Amino acid changes in a minibinder against a Saccharopolyspora DUF2383 protein

The target was a DUF2383 domain-containing protein from Saccharopolyspora.

Target sequence: MRRRQASTPRRFLAIYLNDHLAGAMGGVGLAQRSAQSHRSEKLWALAEEIDEDRRTLLRIMRALDVQPARYKVLAARVAERLGQLKTNGRIVRRSPLSPLVELEALHLGVHGKASCWRTLLAMSDHIAELDPPLLRELLARAQAQVQVLEDLHHARARHLAKMR

Starting binder sequence: GDDDDDDDDDDEEDRRIRRIGAAASLAVLLVFLVDTFRNLDLLREAGDNDLLRALAISSIINSLAYAYVAYKMYLYYLDDANN

Modelled complex:
């Protein structure tokens, strides 16, 4: 109906946020499975923070009138079910990702989340629905989460080297 | 109970679960591959707008990363299914 340039930026942002939402949903499950296999209280705490950040992302999306993409939500739920099937089902073999690769994947995902918060913060001067203090807090949390994963990855890699 | 030896049923159930896991992982992989192609179209649509290009590039990287994880899950379940 209208050929406004403003609708194009909003559509890009909606896709961008939905990609991060899908990642966050998968990241919660991965963090929980990693916490279980590593028997790590730090990873359980990390999983809880990632889930809280996912819920905060949903609130931000609602404030921007951005709806979750149904096919991505479905894919994330299937991925969560796959993780639960591995952990609680009849298959007792190792995770599809080795414990070390799991930490690497989480590290990449949290780094991407930090980039998401930076991007939203950079846009906040032009989008009133975005709350800069909240975004700075989320960014700081994501940076701390990266550090936890780096420490755990380093410790796991050294442990595996000793086993060889 | 009244049932016969459950070992054979458990082994077959595990094989079915592995096959279902492989199929579901492949489906998730395909979803994110399709999403990657949509994000490539988004990049083309961004034209010379630096912010829109950055958003599209980030979306491509993220969808590829998720596809990679799904691919590794697929290989995990497929390898167990071949055993």
């Amino acid at each position: 109906m209208r050929r406004r340039q403003a609708s194009t930026p909003r559509r890009f942002l909606a896709i961008y946020l939905n990609d991060h939402l899908a990642g966050a949903m998968g990241g919660v499950g991965l963090a929980q499975r990693s916490a279980q296999s590593h028997r790590s209280e730090k990873l359980w705490a990390l999983a809880e923070e990632i889930d809280e950040d996912r819920r905060t992302l949903l609130r931000i999306m609602r404030a921007l009138d951005v709806q979750p993409a149904r096919y991505k939500v479905l894919a994330a739920r299937v991925a969560e079910r796959l993780g639960q099937l591995k952990t609680n089902g009849r298959i007792v073999r190792r995770s599809p990702l080795s414990p070390l690769v799991e930490l690497e994947a989480l590290h990449l995902g949290v780094h991407g989340k930090a980039s998401c918060w930076r991007t939203l913060l950079a846009m906040s001067d032009h989008i009133a629905e975005l709350d800069p203090p909240l975004l700075r807090e989320l960014l700081a949390r994501a940076q701390a989460q990266v550090q936890v994963l780096e420490d755990l990855h380093h410790a796991r890699a050294r442990h595996l080297a000793k086993m060889r | 109970g009244d049932d016969d030896d459950d070992d054979d049923d458990d082994d077959e159930e595990d094989r079915r679960i592995r096959r279902i896991g492989a199929a579901a992982s492949l489906a998730v992989l395909l979803v994110f591959l399709v999403d990657t192609f949509r994000n490539l179209d988004l990049l083309r649509e961004a034209g010379d707008n630096d912010l829109l290009r950055a958003l599209a590039i980030s979306s491509i990287i993220n969808s590829l990363a998720y596809a990679y994880v799904a691919y590794k899950m697929y290989l995990y379940y497929l390898d167990d299914a071949n055993n």

Every structure and every effect on binding described here was computed rather than measured.

The first mutant, E13S/L55R, was a far poorer predicted binder than its parent, the starting design. In the parent, E13 in helix 1 only grazed target R90, whereas L55 in helix 2 lay against target F12 and Y16. The mutant could not be placed reliably on the target. A charged arginine probably suited that aromatic surface badly, although the two changes were not tested separately.

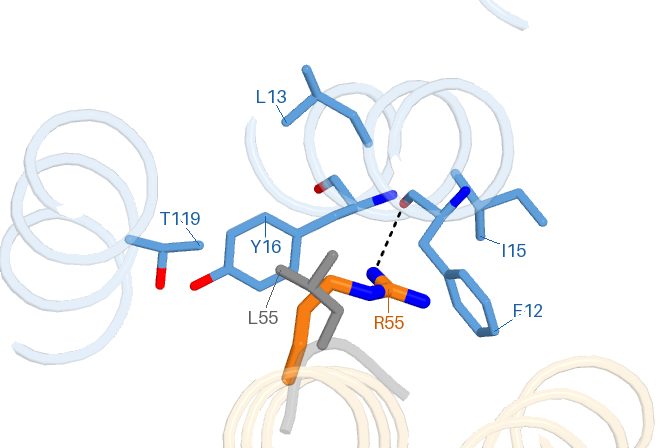
L55R beside target F12, L13 and Y16, with the old side chain gray, the new one orange and target residues blue. The close-ups each come from a single predicted structure, whose polar contacts are dashed; the text goes by what most predictions agree on, which may be fewer bonds.

With G1H/Y66F, predicted affinity increased. Position 1, at the binder's terminus, made no lasting contact in either form. In helix 2, the ring at position 66 lost its hydroxyl and shifted from target G23 to A22, while binder R38 lost a hydrogen bond to target Y71. Phenylalanine may cover this patch of small residues without the cost of burying a polar group. This mutant became the parent.

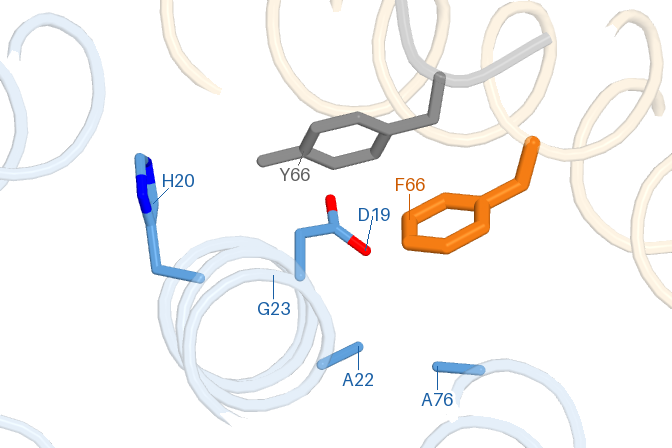
Y66F near target D19, A22 and G23.

E45D/L52S was expected to hurt binding and was not kept. E45 in helix 1 had formed a salt bridge with target R11 and leaned on F12, but the shorter aspartate lost the bridge and merely brushed the target. In helix 2, serine retained the contact of L52 with target F12 but not with P9. Either loss could have contributed.

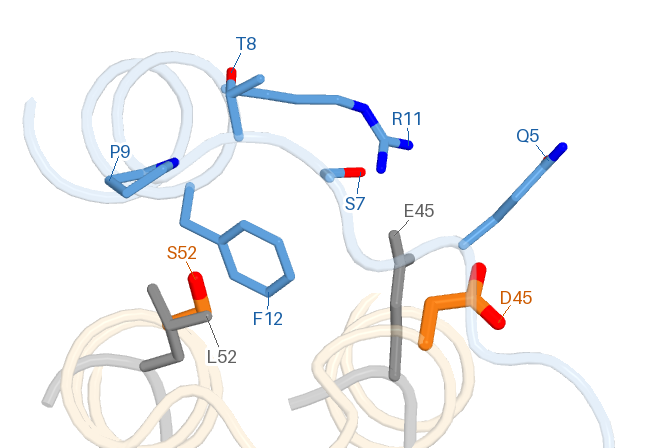
E45D and L52S with target P9, R11 and F12.

Predicted affinity decreased sharply with L52I/A56F. Both helix 2 positions faced target F12, which L52 contacted and A56 just reached. No dependable complex emerged for the mutant. Plausibly, there was no room for a phenyl ring where alanine had sat.

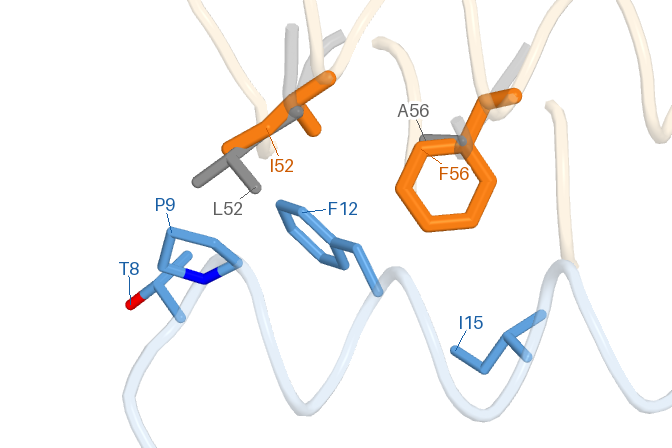
L52I and A56F near target P9, F12 and I15.

The triple mutant L42I/L55F/Y76D was inferior to the parent by the score. In helix 1, isoleucine preserved the contacts of L42 with target F12 and I15. In helix 2, F55 reached beyond target F12 and Y16 to L13, T119 and M123, and D76 formed a salt bridge with target K86, against which the tyrosine had rested. These added contacts do not explain the decline, and show that a more extensive interface need not score better.

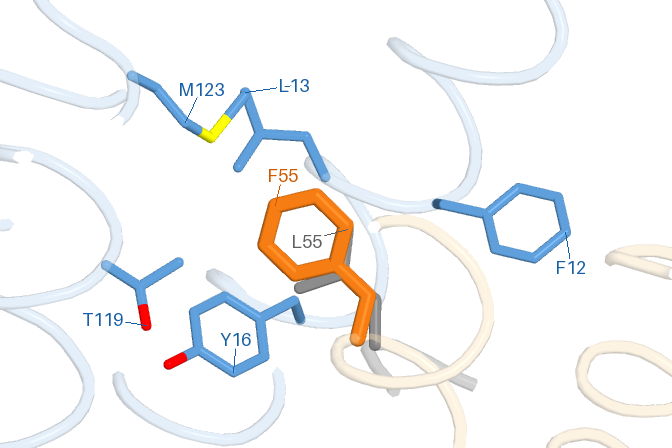
L55F among target F12, L13, Y16, T119 and M123.

E45M/L55Y/D80Y gave a much poorer predicted binder, with no credible bound arrangement. Methionine removed the charge that had paired with target R11, and tyrosine at position 55 brought extra bulk and a hydroxyl to the site beside target F12 and Y16. These seem likelier causes than the change at D80, which lay near the end of helix 2 without a stable partner.

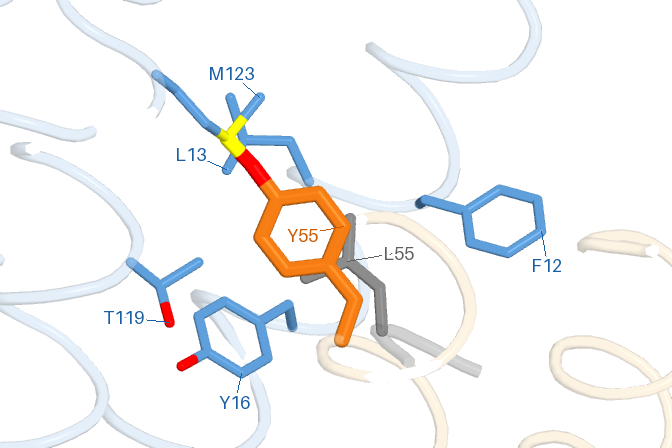
L55Y with target F12, Y16 and M123.

Y77F/D80A left predicted affinity essentially unchanged, and the parent was retained. Y77 in helix 2 had hydrogen-bonded to the target backbone at L82 and K86. Phenylalanine gave up those bonds but still lay against target L82 and L85, suggesting that the ring mattered more than its hydroxyl. Neither residue at position 80 engaged the target consistently.

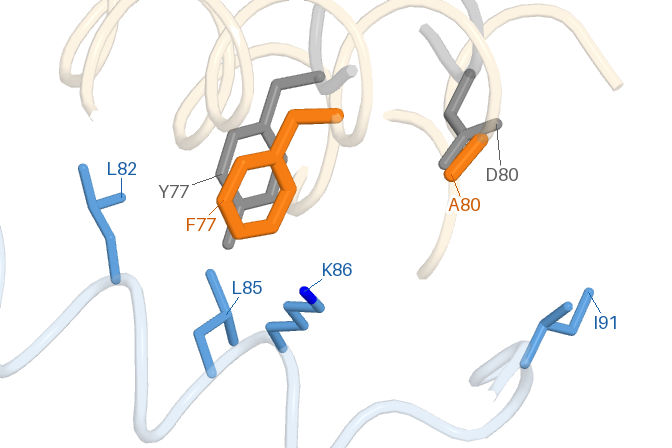
Y77F and D80A near target L82, L85 and K86.

L52F/S59R was far inferior by the score. In the parent, L52 met target P9 and F12, and S59, farther along helix 2, hydrogen-bonded to target D19. Arginine can in principle pair with aspartate, but the mutant had no well-defined position on the target. One or both of the larger side chains may have crowded the interface.

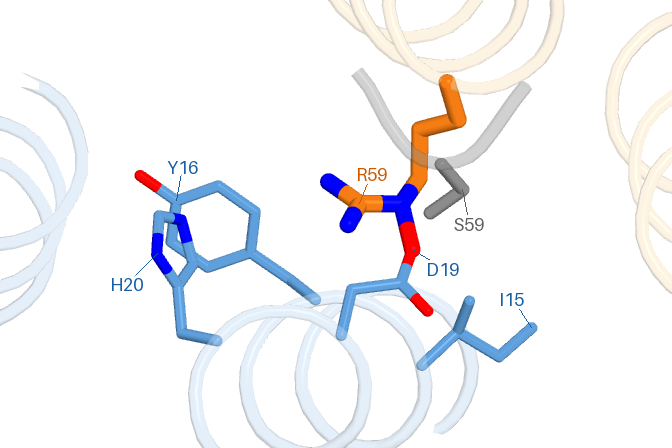
S59R beside target Y16, D19 and H20.

A large decrease in predicted affinity accompanied A24V/L52T/L55V. A24 in helix 1 had sat against target L82, while the two leucines covered target P9, F12 and Y16. The modelled complex was too uncertain to reveal new contacts. All three incoming residues branch at the beta carbon, which tends to disfavor a helix and may have compounded the loss of leucine's reach.

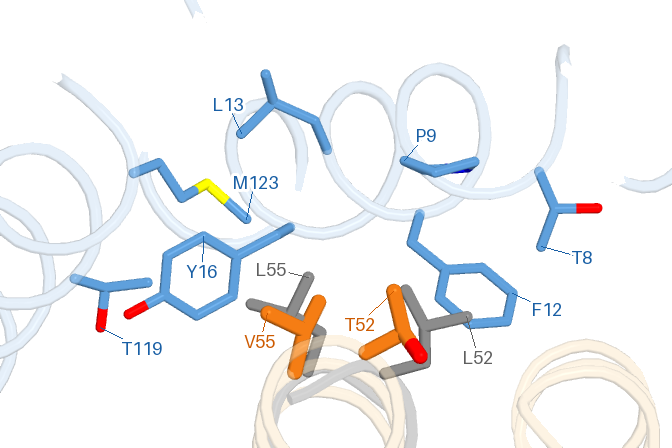
L52T and L55V with target P9, F12 and Y16.

F32L/L42M, both in helix 1, was expected to hurt binding greatly. F32 had rested on target A75, whereas leucine found no regular partner. M42 still touched target F12 and I15. Elsewhere, binder F66 lost contact with target A22, and binder R38 regained its bond to target Y71. Removal of the F32 ring is the most visible explanation, though the more flexible methionine may also have carried a cost.

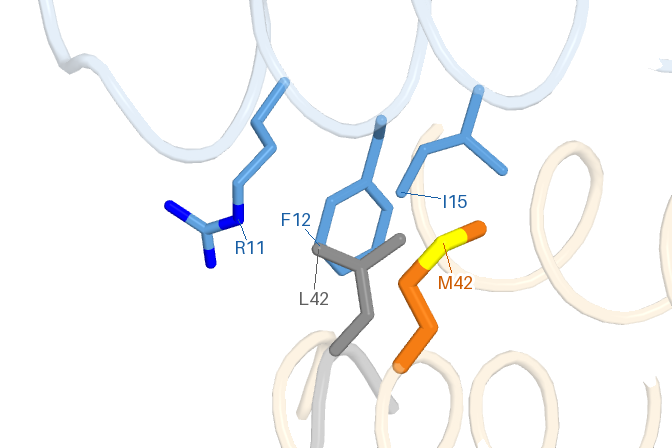
L42M near target R11, F12 and I15.

The R18M/A46I mutant was a far poorer predicted binder. The changes lay toward opposite ends of helix 1, where R18 had contacted target I91 and A46 had contacted target F12. No reliable binding mode was found. Isoleucine may have been too bulky beside F12, but an effect of losing the arginine cannot be excluded.

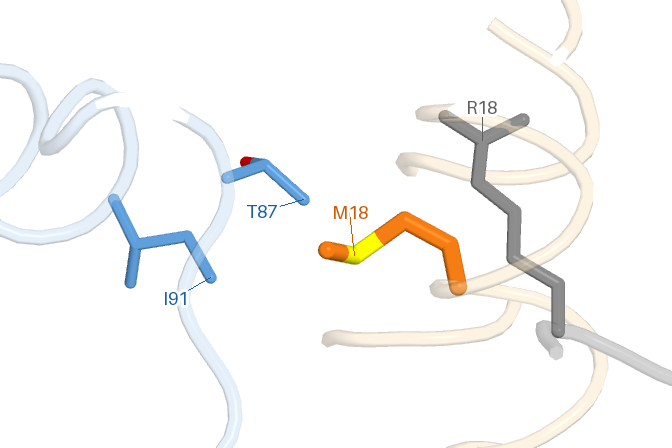
R18M beside target T87 and I91.

R38K/L52A/N62M was superior to the parent by the score. N62, in the middle of helix 2, had touched target D19, and methionine extended that contact to H20, perhaps because its long, flexible chain could lie along the surface. A52 kept contact with target F12 but not P9, while K38 in helix 1 gave up only a marginal approach to target Y71. Binder L55 and F66 gained contacts with target L13 and D19, respectively, and binder E45 left target F12. No single change could be credited, and all three passed into the new parent.

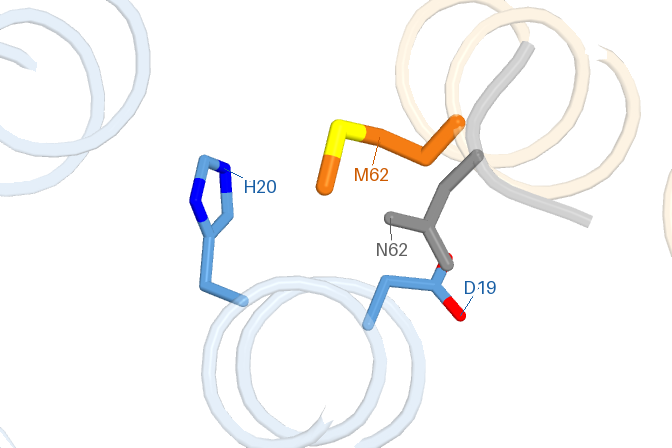
N62M with target D19 and H20.

Predicted affinity fell steeply with D35W/L42N. D35 in helix 1 lay near the like charge of target D19, but it also made a salt bridge with target K72 and a hydrogen bond to Y71. Tryptophan exchanged these for a hydrogen bond to target D19 and packing against D19, A22 and K72. The polar N42 kept target F12 but lost I15, and binder V31, A56 and F66 also lost contacts. The new interactions apparently could not compensate.

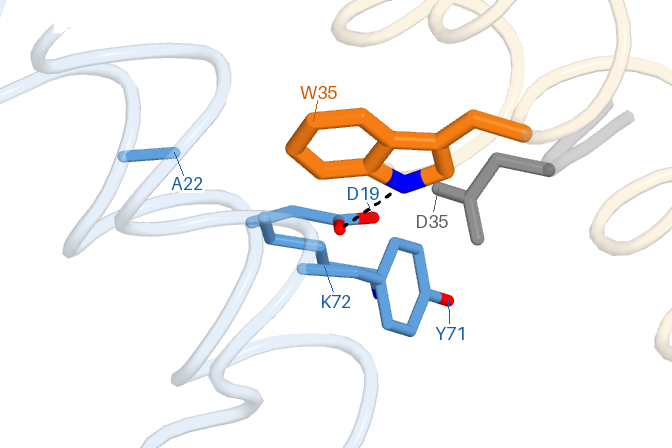
D35W among target D19, A22, Y71 and K72.

By the score, A24V/S58M was greatly inferior. Position 24 still met target L82, and position 58 in helix 2 still met target Y16, so the contacts offer no explanation. Both side chains had grown, and one or both sites may accommodate only a small residue.

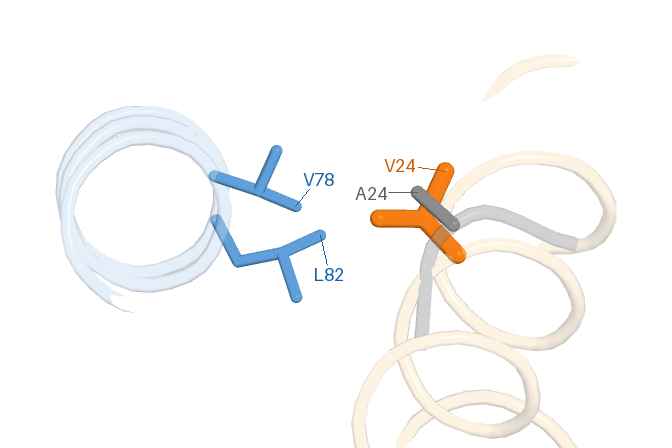
A24V beside target V78 and L82.

I17A/E45Y was expected to hurt binding severely. Early in helix 1, I17 had nestled against target L85 and I91, and alanine held neither. Tyrosine at position 45 replaced the salt bridge to target R11 with glancing contacts at R11 and F12. The helix thus appeared to lose an anchor at each end.

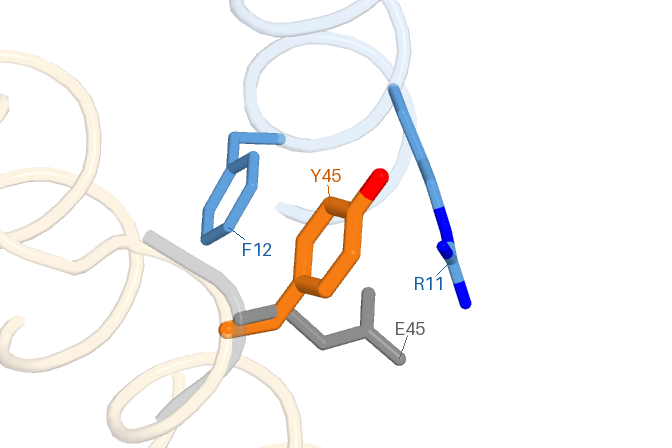
E45Y near target R11 and F12.

S63T/Y76D produced a better predicted binder, and both helix 2 changes were kept. S63 had no consistent partner, and threonine only skimmed target D19. Y76, which in this parent lay along target loop residues V92, R94 and P96 and hydrogen-bonded to the R94 backbone, gave way to an aspartate that paired with target K86. This salt bridge is a plausible source of the gain, but Y76D was never tested alone. It had also appeared in the inferior L42I/L55F/Y76D, where the other changes may have masked a benefit.

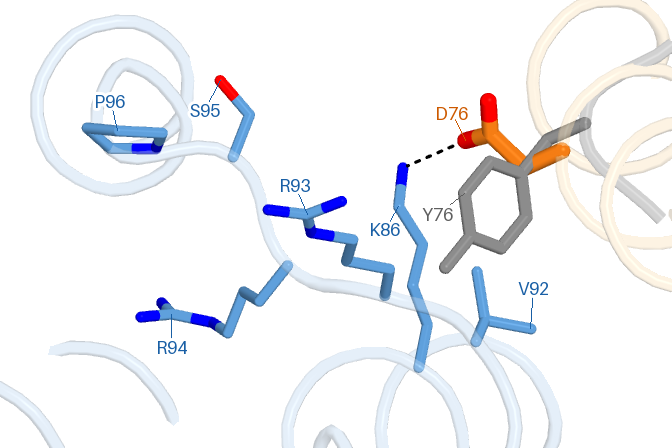
Y76D with target K86, V92, R94 and P96.

The best design overall therefore carried G1H/R38K/L52A/N62M/S63T/Y66F/Y76D. It was a far better predicted binder than the starting design, and its interface was modelled with confidence.

Final binder sequence: HDDDDDDDDDDEEDRRIRRIGAAASLAVLLVFLVDTFKNLDLLREAGDNDLARALAISSIIMTLAFAYVAYKMYLDYLDDANN

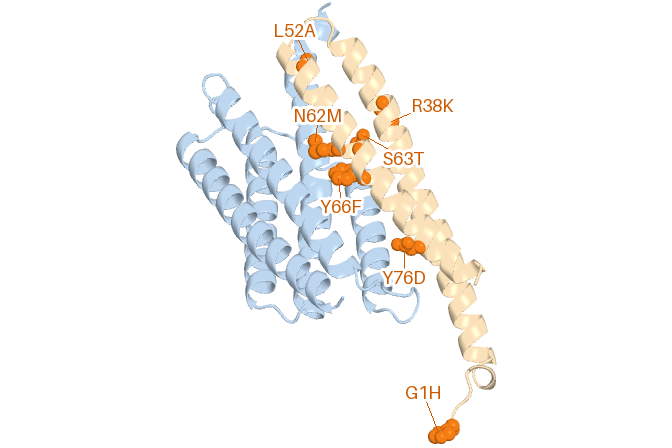
The final complex, with the target pale blue, the binder pale orange and side chains that differ from the start as orange spheres.

For this target, the predictions favored a closely fitted, largely nonpolar face spread over both binder helices. Leucines at binder positions 42 and 55 covered the patch formed by target F12, L13, I15 and Y16, with small residues around them at A46, A52, A56 and S58. Near target D19, H20 and A22, the preferred combination was a hydrogen-bonding serine at 59, methionine at 62 and phenylalanine at 66. Binder I17, A24 and F32 met target I91, L82 and A75, respectively, and either tyrosine or phenylalanine served at 77. Three acidic binder residues, D35, E45 and D76, paired with target K72, R11 and K86.

The predictions disfavored mutants that replaced L42 or L55, trimmed I17 or F32, broke the salt bridges of D35 or E45, or enlarged the small residues at 24, 46, 56, 58 or 59. Because every mutant combined changes, each of these preferences remains an inference.